A glycine sits in the middle of a helix at this site, surrounded by leucines, a valine and a cysteine, with charged residues farther out. The target is a DUF3786 domain-containing protein from Thermocladium, possibly a single domain of it, and the binder is a 63-residue minibinder.

Target sequence: MSLLYFDIDEIKAQCDMNYSNYSENGVNYVPCRYSAPGIIRALPYLLKYLGLRASDAGKMVESRFGRIMIKAENDELILWISTDAMQMGFSTGEVARQVALVTRGLLLCLE

Starting binder: PSEEEIRAFIEKLKREKEKYSPSEARRVVRAAVRVFVNLNFPGLSEEEKRRLIRELIEEILRD

Here is the predicted structure of the unmutated complex.
Amino acid sequence: MSLLYFDIDEIKAQCDMNYSNYSENGVNYVPCRYSAPGIIRALPYLLKYLGLRASDAGKMVESRFGRIMIKAENDELILWISTDAMQMGFSTGEVARQVALVTRGLLLCLE
Amino acid sequence: PSEEEIRAFIEKLKREKEKYSPSEARRVVRAAVRVFVNLNFPGLSEEEKRRLIRELIEEILRD
């Protein structure tokens, strides 16, 4: 079956639904989960898109969109976007949407 | 990669872009083309890859 199972609007809705419910050490996070066959293969490219190194996977680190954590397990990509992205001029929903769009593009090539 | 494989990739992306607004389509297409060029043209210089990436993106989004 094609990579078209990965729906950008569904992922954005999932991330938007979780927006207000997570806080850690005084910093709010937007947790997002993306699922697709083979999505783990997109992780190295997503790290590069975010300006991060391979060793940054699974760690909350500074990125071009503020603090972010990204990792992959099996067919699931996990993304936490801190609210300090807003201080950088990005809504957390927009960051999540941009990551989802890039992931879709990557999976079209990586299968 | 064969000319046929390149054409098939372009056609797939032209169909896929129809699912998005123009700005969204550009994001999706750019990500896919960058990976396609890096995987399939490893012998090109960085400048040559950048040029090819731009040309493919322009062709996919133009039509």
């Amino acid at each position: 079956m094609s990579l078209l199972y990965f729906d950008i609007d569904e992922i954005k809705a999932q991330c938007d639904m979780n927006y207000s419910n997570y806080s850690e050490n005084g910093v709010n996070y937007v947790p997002c989960r993306y699922s697709a066959p083979g999505i783990i293969r997109a992780l190295p490219y997503l790290l590069k898109y975010l300006g991060l190194r391979a060793s940054d996977a699974g760690k909350m680190v500074e990125s071009r969109f503020g603090r972010i954590m990204i990792k992959a397990e099996n067919d699931e990509l996990i993304l936490w976007i801190s609210t300090d992205a807003m201080q950088m001029g990005f809504s957390t929903g927009e960051v999540a949407r941009q990551v989802a769009l890039v992931t879709r593009g990557l999976l079209l090539c990586l299968e | 990669p064969s000319e046929e494989e390149i054409r098939a990739f372009i056609e797939k992306l032209k169909r896929e872009k129809e699912k998005y607004s123009p700005s969204e389509a550009r994001r999706v297409v750019r990500a896919a083309v960058r990976v396609f060029v890096n995987l399939n043209f490893p012998g090109l210089s960085e400048e040559e890859k950048r040029r090819l990436i731009r040309e493919l993106i322009e062709e996919i989004l133009r039509d």

All structures are models, and computation rather than measurement decides whether a change strengthens, weakens or maintains binding. Each variant alters binder positions in the parent sequence, the best design so far, and is compared with it.

## Variant 1

What do K to N at position 19 and A to E at position 31 do?

Prediction: Binding is much weaker, with no reliable pose. In the parent, binder K19 lies near the like-charged target R104, while A31 rests against target V102, G105 and L106. That tight, nonpolar spot probably suits glutamate poorly, though either substitution could contribute.

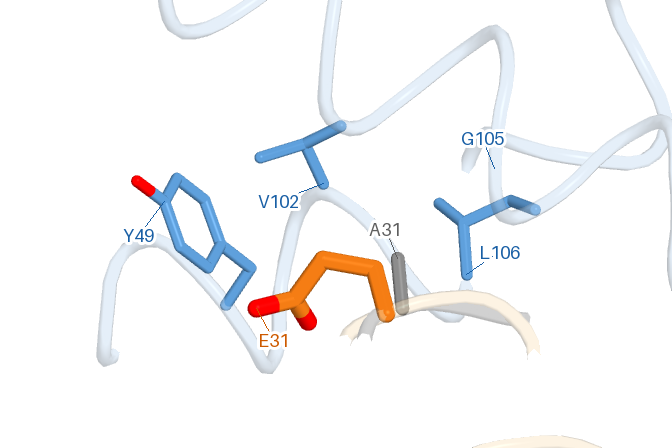
A to E at position 31 beside target V102, G105 and L106, with the old side chain gray, the new one orange and target residues blue. These views use one predicted model apiece and draw its polar contacts as dashes; only those that persist from model to model count as bonds in the text.

## Variant 2

How does K to R at position 12 fare with L to F at position 39?

Prediction: The pair is strongly unfavorable. Binder R12 retains the lysine's hydrogen bond to the target L108 backbone, and F39 presses against target Y45 and L110, which leucine only grazed. Binder R27 now approaches the like-charged target R64, but the contacts do not clearly explain so large a loss.

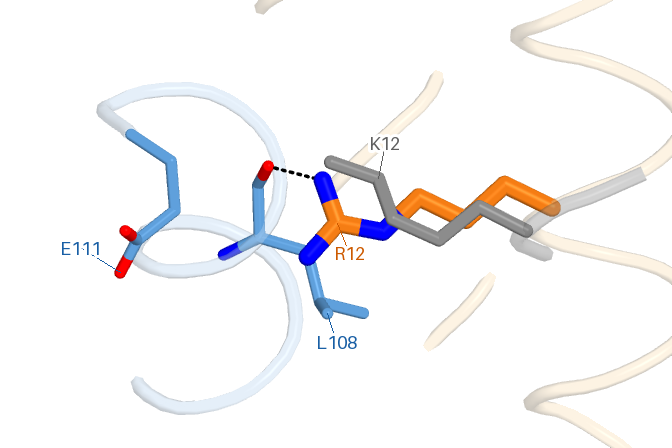
K to R at position 12, with target L108 and E111.

## Variant 3

What follows from E to A at position 16 and E to K at position 24?

Prediction: Affinity decreases sharply. The binder's glutamates formed salt bridges with target R104 and R97, and both are lost. The pose shifts, binder K24 pairs with target D9, and binder R27 and V28 leave target L101. The acids may help hold the helices in register.

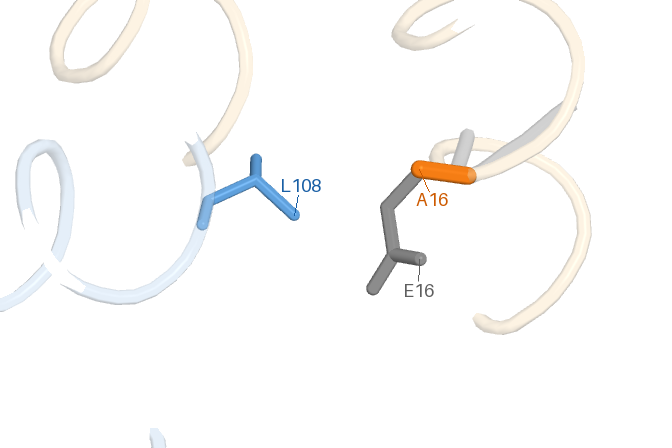
E to A at position 16 near target L108, with the old binder overlaid on the new pose.

## Variant 4

What about E to I at position 16, in the first helix?

Prediction: The modelled interaction gets weaker. Isoleucine still lies against target L108 but cannot form the salt bridge to target R104. This single substitution suggests that the charge matters beyond the packing.

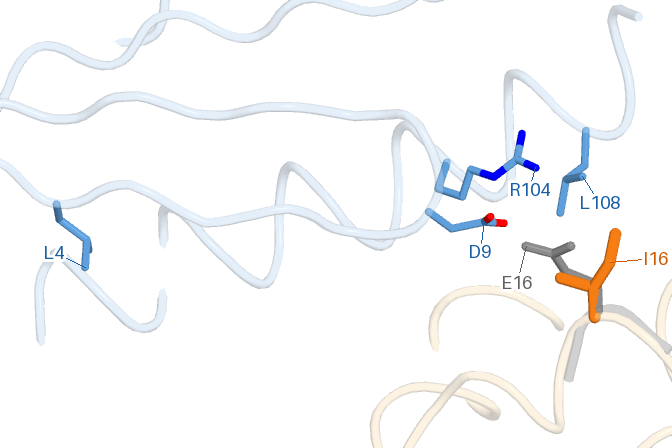
E to I at position 16, with target D9, R104 and L108.

## Variant 5

What happens with L to Y at position 13?

Prediction: Binding is far weaker, and the complex has no dependable model. Binder L13 sits against target L108, where a larger, hydroxyl-bearing ring may be hard to accommodate.

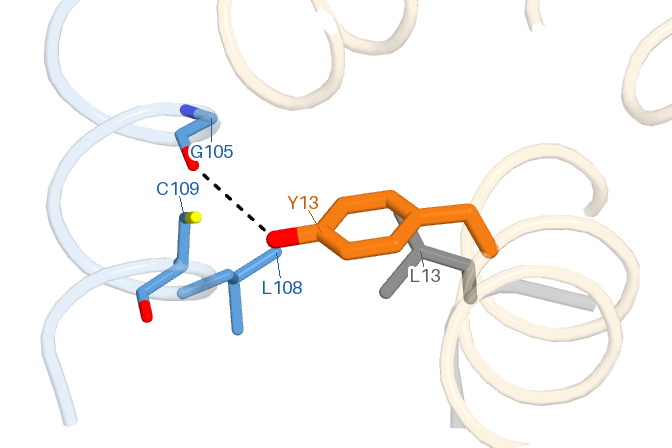
L to Y at position 13, with target G105, L108 and C109.

## Variant 6

What is the effect of N to E at position 38, in the second helix?

Prediction: It is favorable. Asparagine had no lasting target contact, whereas the longer, negative glutamate forms a salt bridge with target K48, a plausible source of the gain. E38 joins the parent sequence.

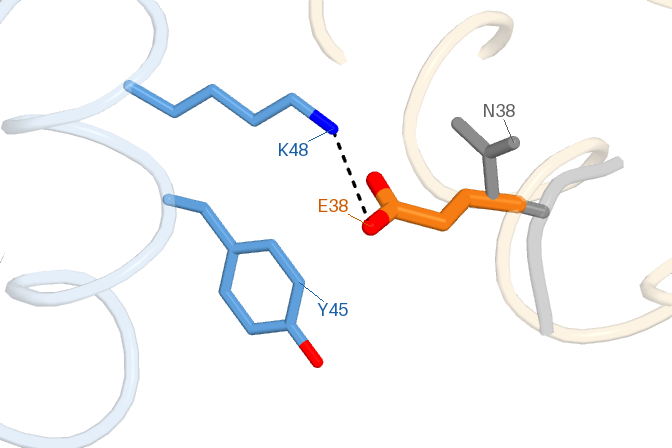
N to E at position 38, with target Y45 and K48.

## Variant 7

How do K to Y at position 12 and Y to E at position 20 fare?

Prediction: Affinity decreases greatly, and the binder's placement becomes uncertain. Its K12 hydrogen-bonded to the target L108 backbone, and its loop residue Y20 covered target L101. Losing the amine or replacing the ring with a charge could each be costly.

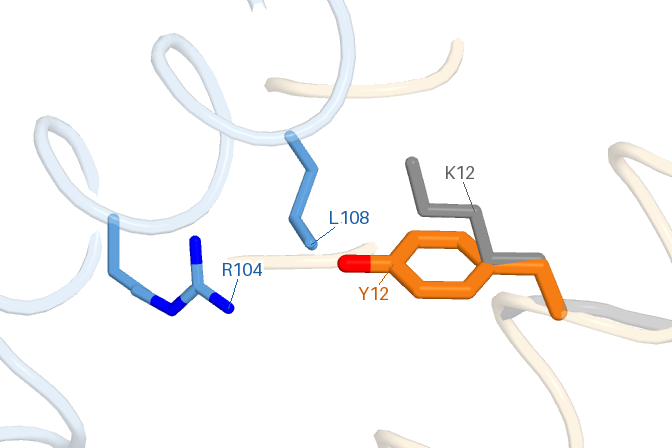
K to Y at position 12 near target R104 and L108, overlaid on the parent's pose.

## Variant 8

What comes of A to H at position 32 with F to I at position 36?

Prediction: Together they are very harmful, leaving no convincing pose. Binder A32 faces target G105, while F36 brushes target C109. Glycine's lack of a side chain lets helices approach closely, so histidine may push them apart, although its effect is not isolated.

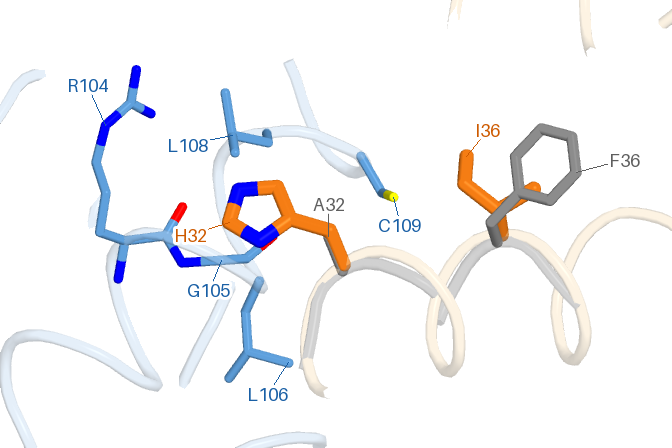
A to H at position 32 and F to I at position 36 near target G105 and C109, overlaid on the parent's pose.

## Variant 9

What does A to R at position 31 do?

Prediction: It is strongly unfavorable, and no trustworthy pose emerges. The binder's alanine fitted among target V102, G105 and L106. Arginine fails here alone, and glutamate failed in a pair, suggesting too little room for a long side chain of either charge.

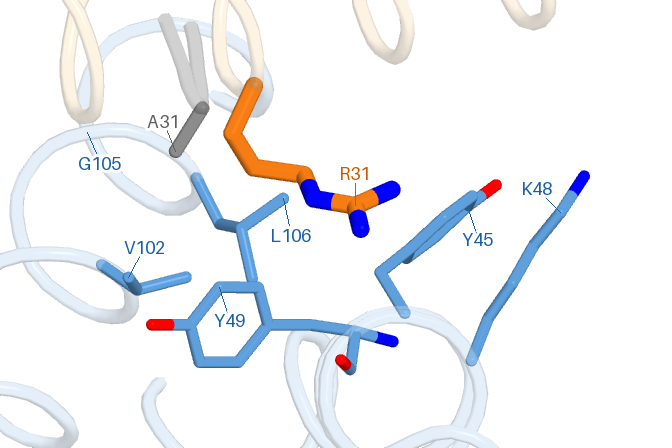
A to R at position 31, with target Y49, V102, G105 and L106.

## Variant 10

What follows from K to I at position 19 and A to L at position 32?

Prediction: Binding is much weaker, without a settled pose. In this parent, binder K19 forms a salt bridge with target D9 while lying near target R104. Isoleucine cannot make that bridge, and leucine adds bulk opposite target G105. Crowding would fit variant 8 as well.

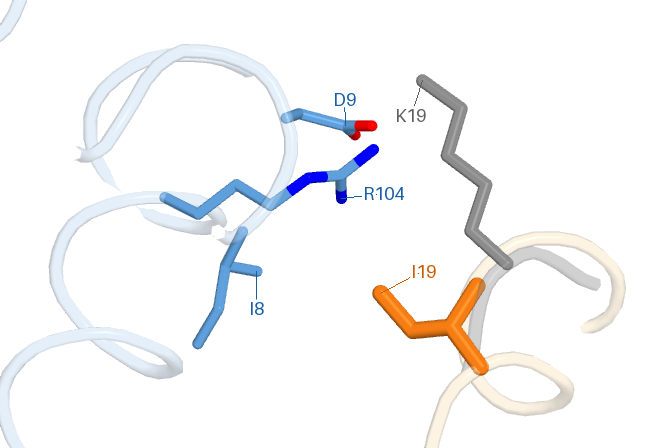
K to I at position 19, with target I8, D9 and R104.

## Variant 11

How does K to N at position 19 fare with R to I at position 27?

Prediction: The variant binds more tightly. Binder N19 makes no steady contact, giving up the bridge to target D9 but also the like charge near R104. Binder I27 loses arginine's hydrogen bonds to target Y49 and Q98, keeps its packing against Q98, L101 and V102, and brings no charge near R64.

Reduced repulsion may outweigh the lost bonds, though the credit cannot be divided. Both substitutions carry forward, and N19's presence here points to E31 as the problem in variant 1.

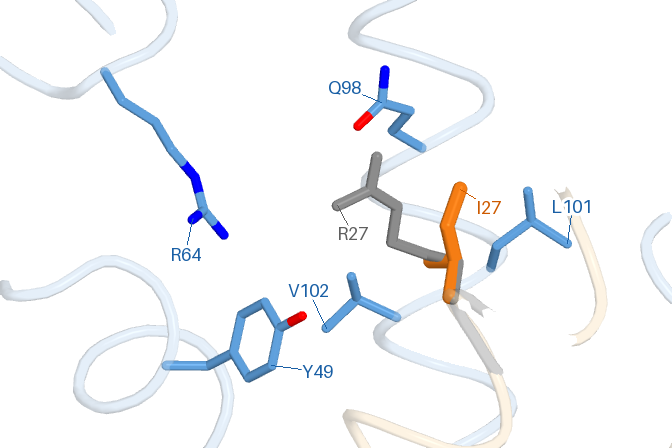
R to I at position 27, with target Y49, R64, Q98, L101 and V102.

## Variant 12

What about L to Y at position 13 with E to K at position 18?

Prediction: The modelled interaction gets far weaker. Binder L13 only skimmed target L108 in this parent. Y13 packs against target L108 and C109 and hydrogen-bonds to the G105 and C109 backbones, while position 18 stays clear of the target. However, binder E16 loses target R104, and A31 loses G105. Given variant 5, tyrosine probably disturbs the surrounding fit.

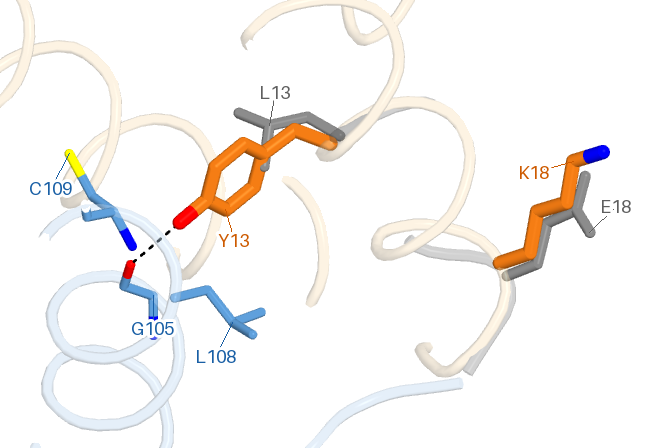
L to Y at position 13 and E to K at position 18, with target G105, L108 and C109.

## Variant 13

What do R to E at position 30 and E to Q at position 38 do?

Prediction: Affinity is about unchanged, and the parent stays. Binder position 30 loses a faint contact with target Y49, and Q38 merely brushes target Y45 and K48. Either the K48 salt bridge is dispensable or E30 offsets its loss.

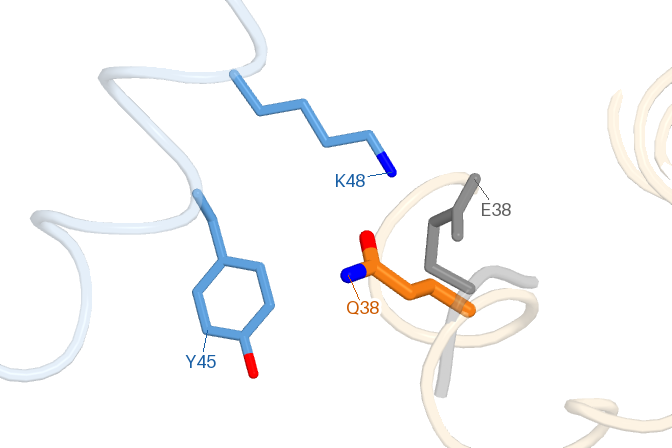
E to Q at position 38, with target Y45 and K48.

## Variant 14

What happens when R to E at position 30 accompanies V to L at position 35?

Prediction: Affinity increases, and both substitutions enter the parent sequence. Binder E30 grazes target Y49, as arginine did. L35 meets the same target residues as valine (Y45, L106, C109 and L110), and binder L13 settles against target L108. Leucine may fill its patch better and generally favors helices more than valine does, but E30 could contribute too.

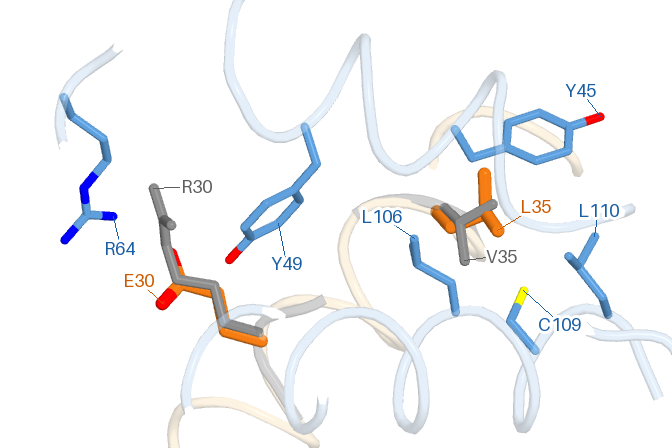
V to L at position 35 and R to E at position 30, with target Y45, Y49, L106, C109 and L110.

## Variant 15

What is the effect of A to Y at both positions 31 and 32?

Prediction: It is severely harmful, with no credible pose. Binder A31 nestled among target Y49, V102, G105 and L106, with A32 also against G105. The rings probably prevent that close approach.

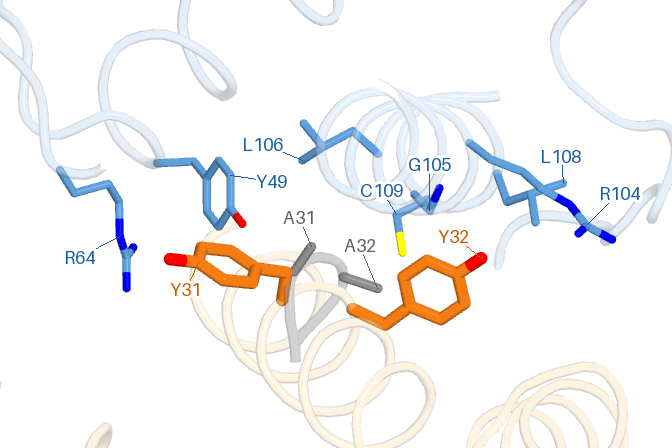
A to Y at positions 31 and 32, with target Y49, G105 and L106.

## Variant 16

How do K to V at position 12 and A to R at position 32 fare?

Prediction: Binding is far weaker, and the pose is unresolved. Valine cannot reproduce binder K12's hydrogen bond to target L108 or its salt bridge with target E111. Arginine again puts bulk opposite target G105. Either could explain the loss.

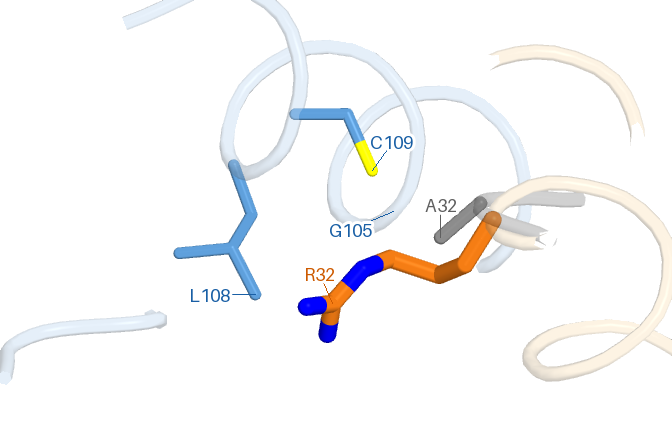
A to R at position 32, with target G105, L108 and C109.

## Variant 17

What does F to Y at position 36 do?

Prediction: It is harmless but brings no clear gain, so the parent stays. Either ring lies against target C109, although binder F9 loses its contact there. The added hydroxyl appears tolerated.

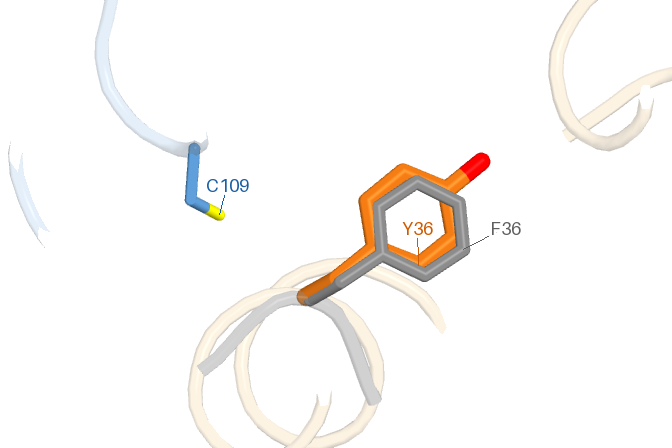
F to Y at position 36, with target C109.

## Variant 18

What follows from L to M at position 13 and F to D at position 36?

Prediction: The pair is unfavorable. Binder M13 preserves packing against target L108, but D36 hardly reaches target C109. Binder F9 also loses C109, and Y20 loses target I8. Exchanging a ring for a short acid is the likelier cause, though this is not isolated.

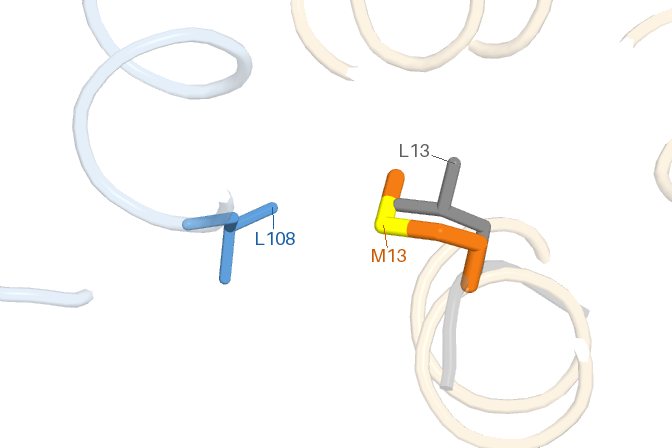
L to M at position 13, with target L108.

## What the predictions favor

The best design is variant 14, which carries N19, I27, E30, L35 and E38. It is predicted to bind much more tightly than the starting binder, with a confidently modelled interface.

Final binder: PSEEEIRAFIEKLKREKENYSPSEARIVVEAAVRLFVELNFPGLSEEEKRRLIRELIEEILRD

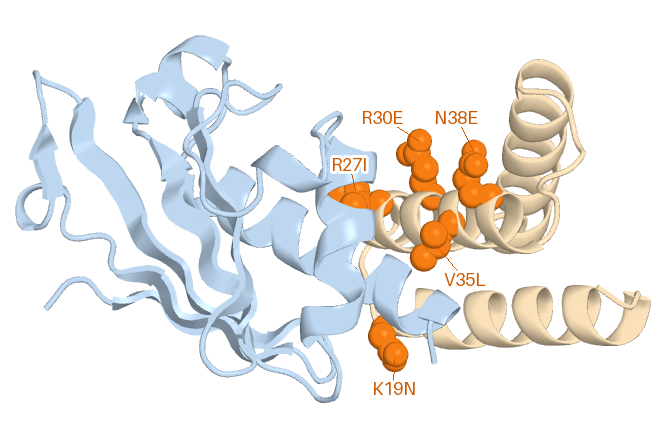
The final complex, with the target pale blue, the binder pale orange and side chains that differ from the start as orange spheres.

The predictions favor small side chains at binder positions 31 and 32, opposite target G105. Every variant enlarging either alanine loses a reliable pose, although only position 31 is tested alone.

Around this center, they favor nonpolar packing: binder L13 against target L108, Y20, I27 and V28 over target L101, L35 in the patch around target Y45 and L106, and an aromatic ring at position 36 against target C109.

At the edges, they favor complementary charges. The clearest evidence is for binder E16 with target R104 and E38 with K48, though the latter may be replaceable. Support for binder E24 with target R97 and K12 with E111 comes only from paired substitutions.

Avoid bulk opposite the glycine, tyrosine at position 13 and, more tentatively, positive charges near target R64 and R104. New contacts appear to be of little value when they disturb the close fit of the helices.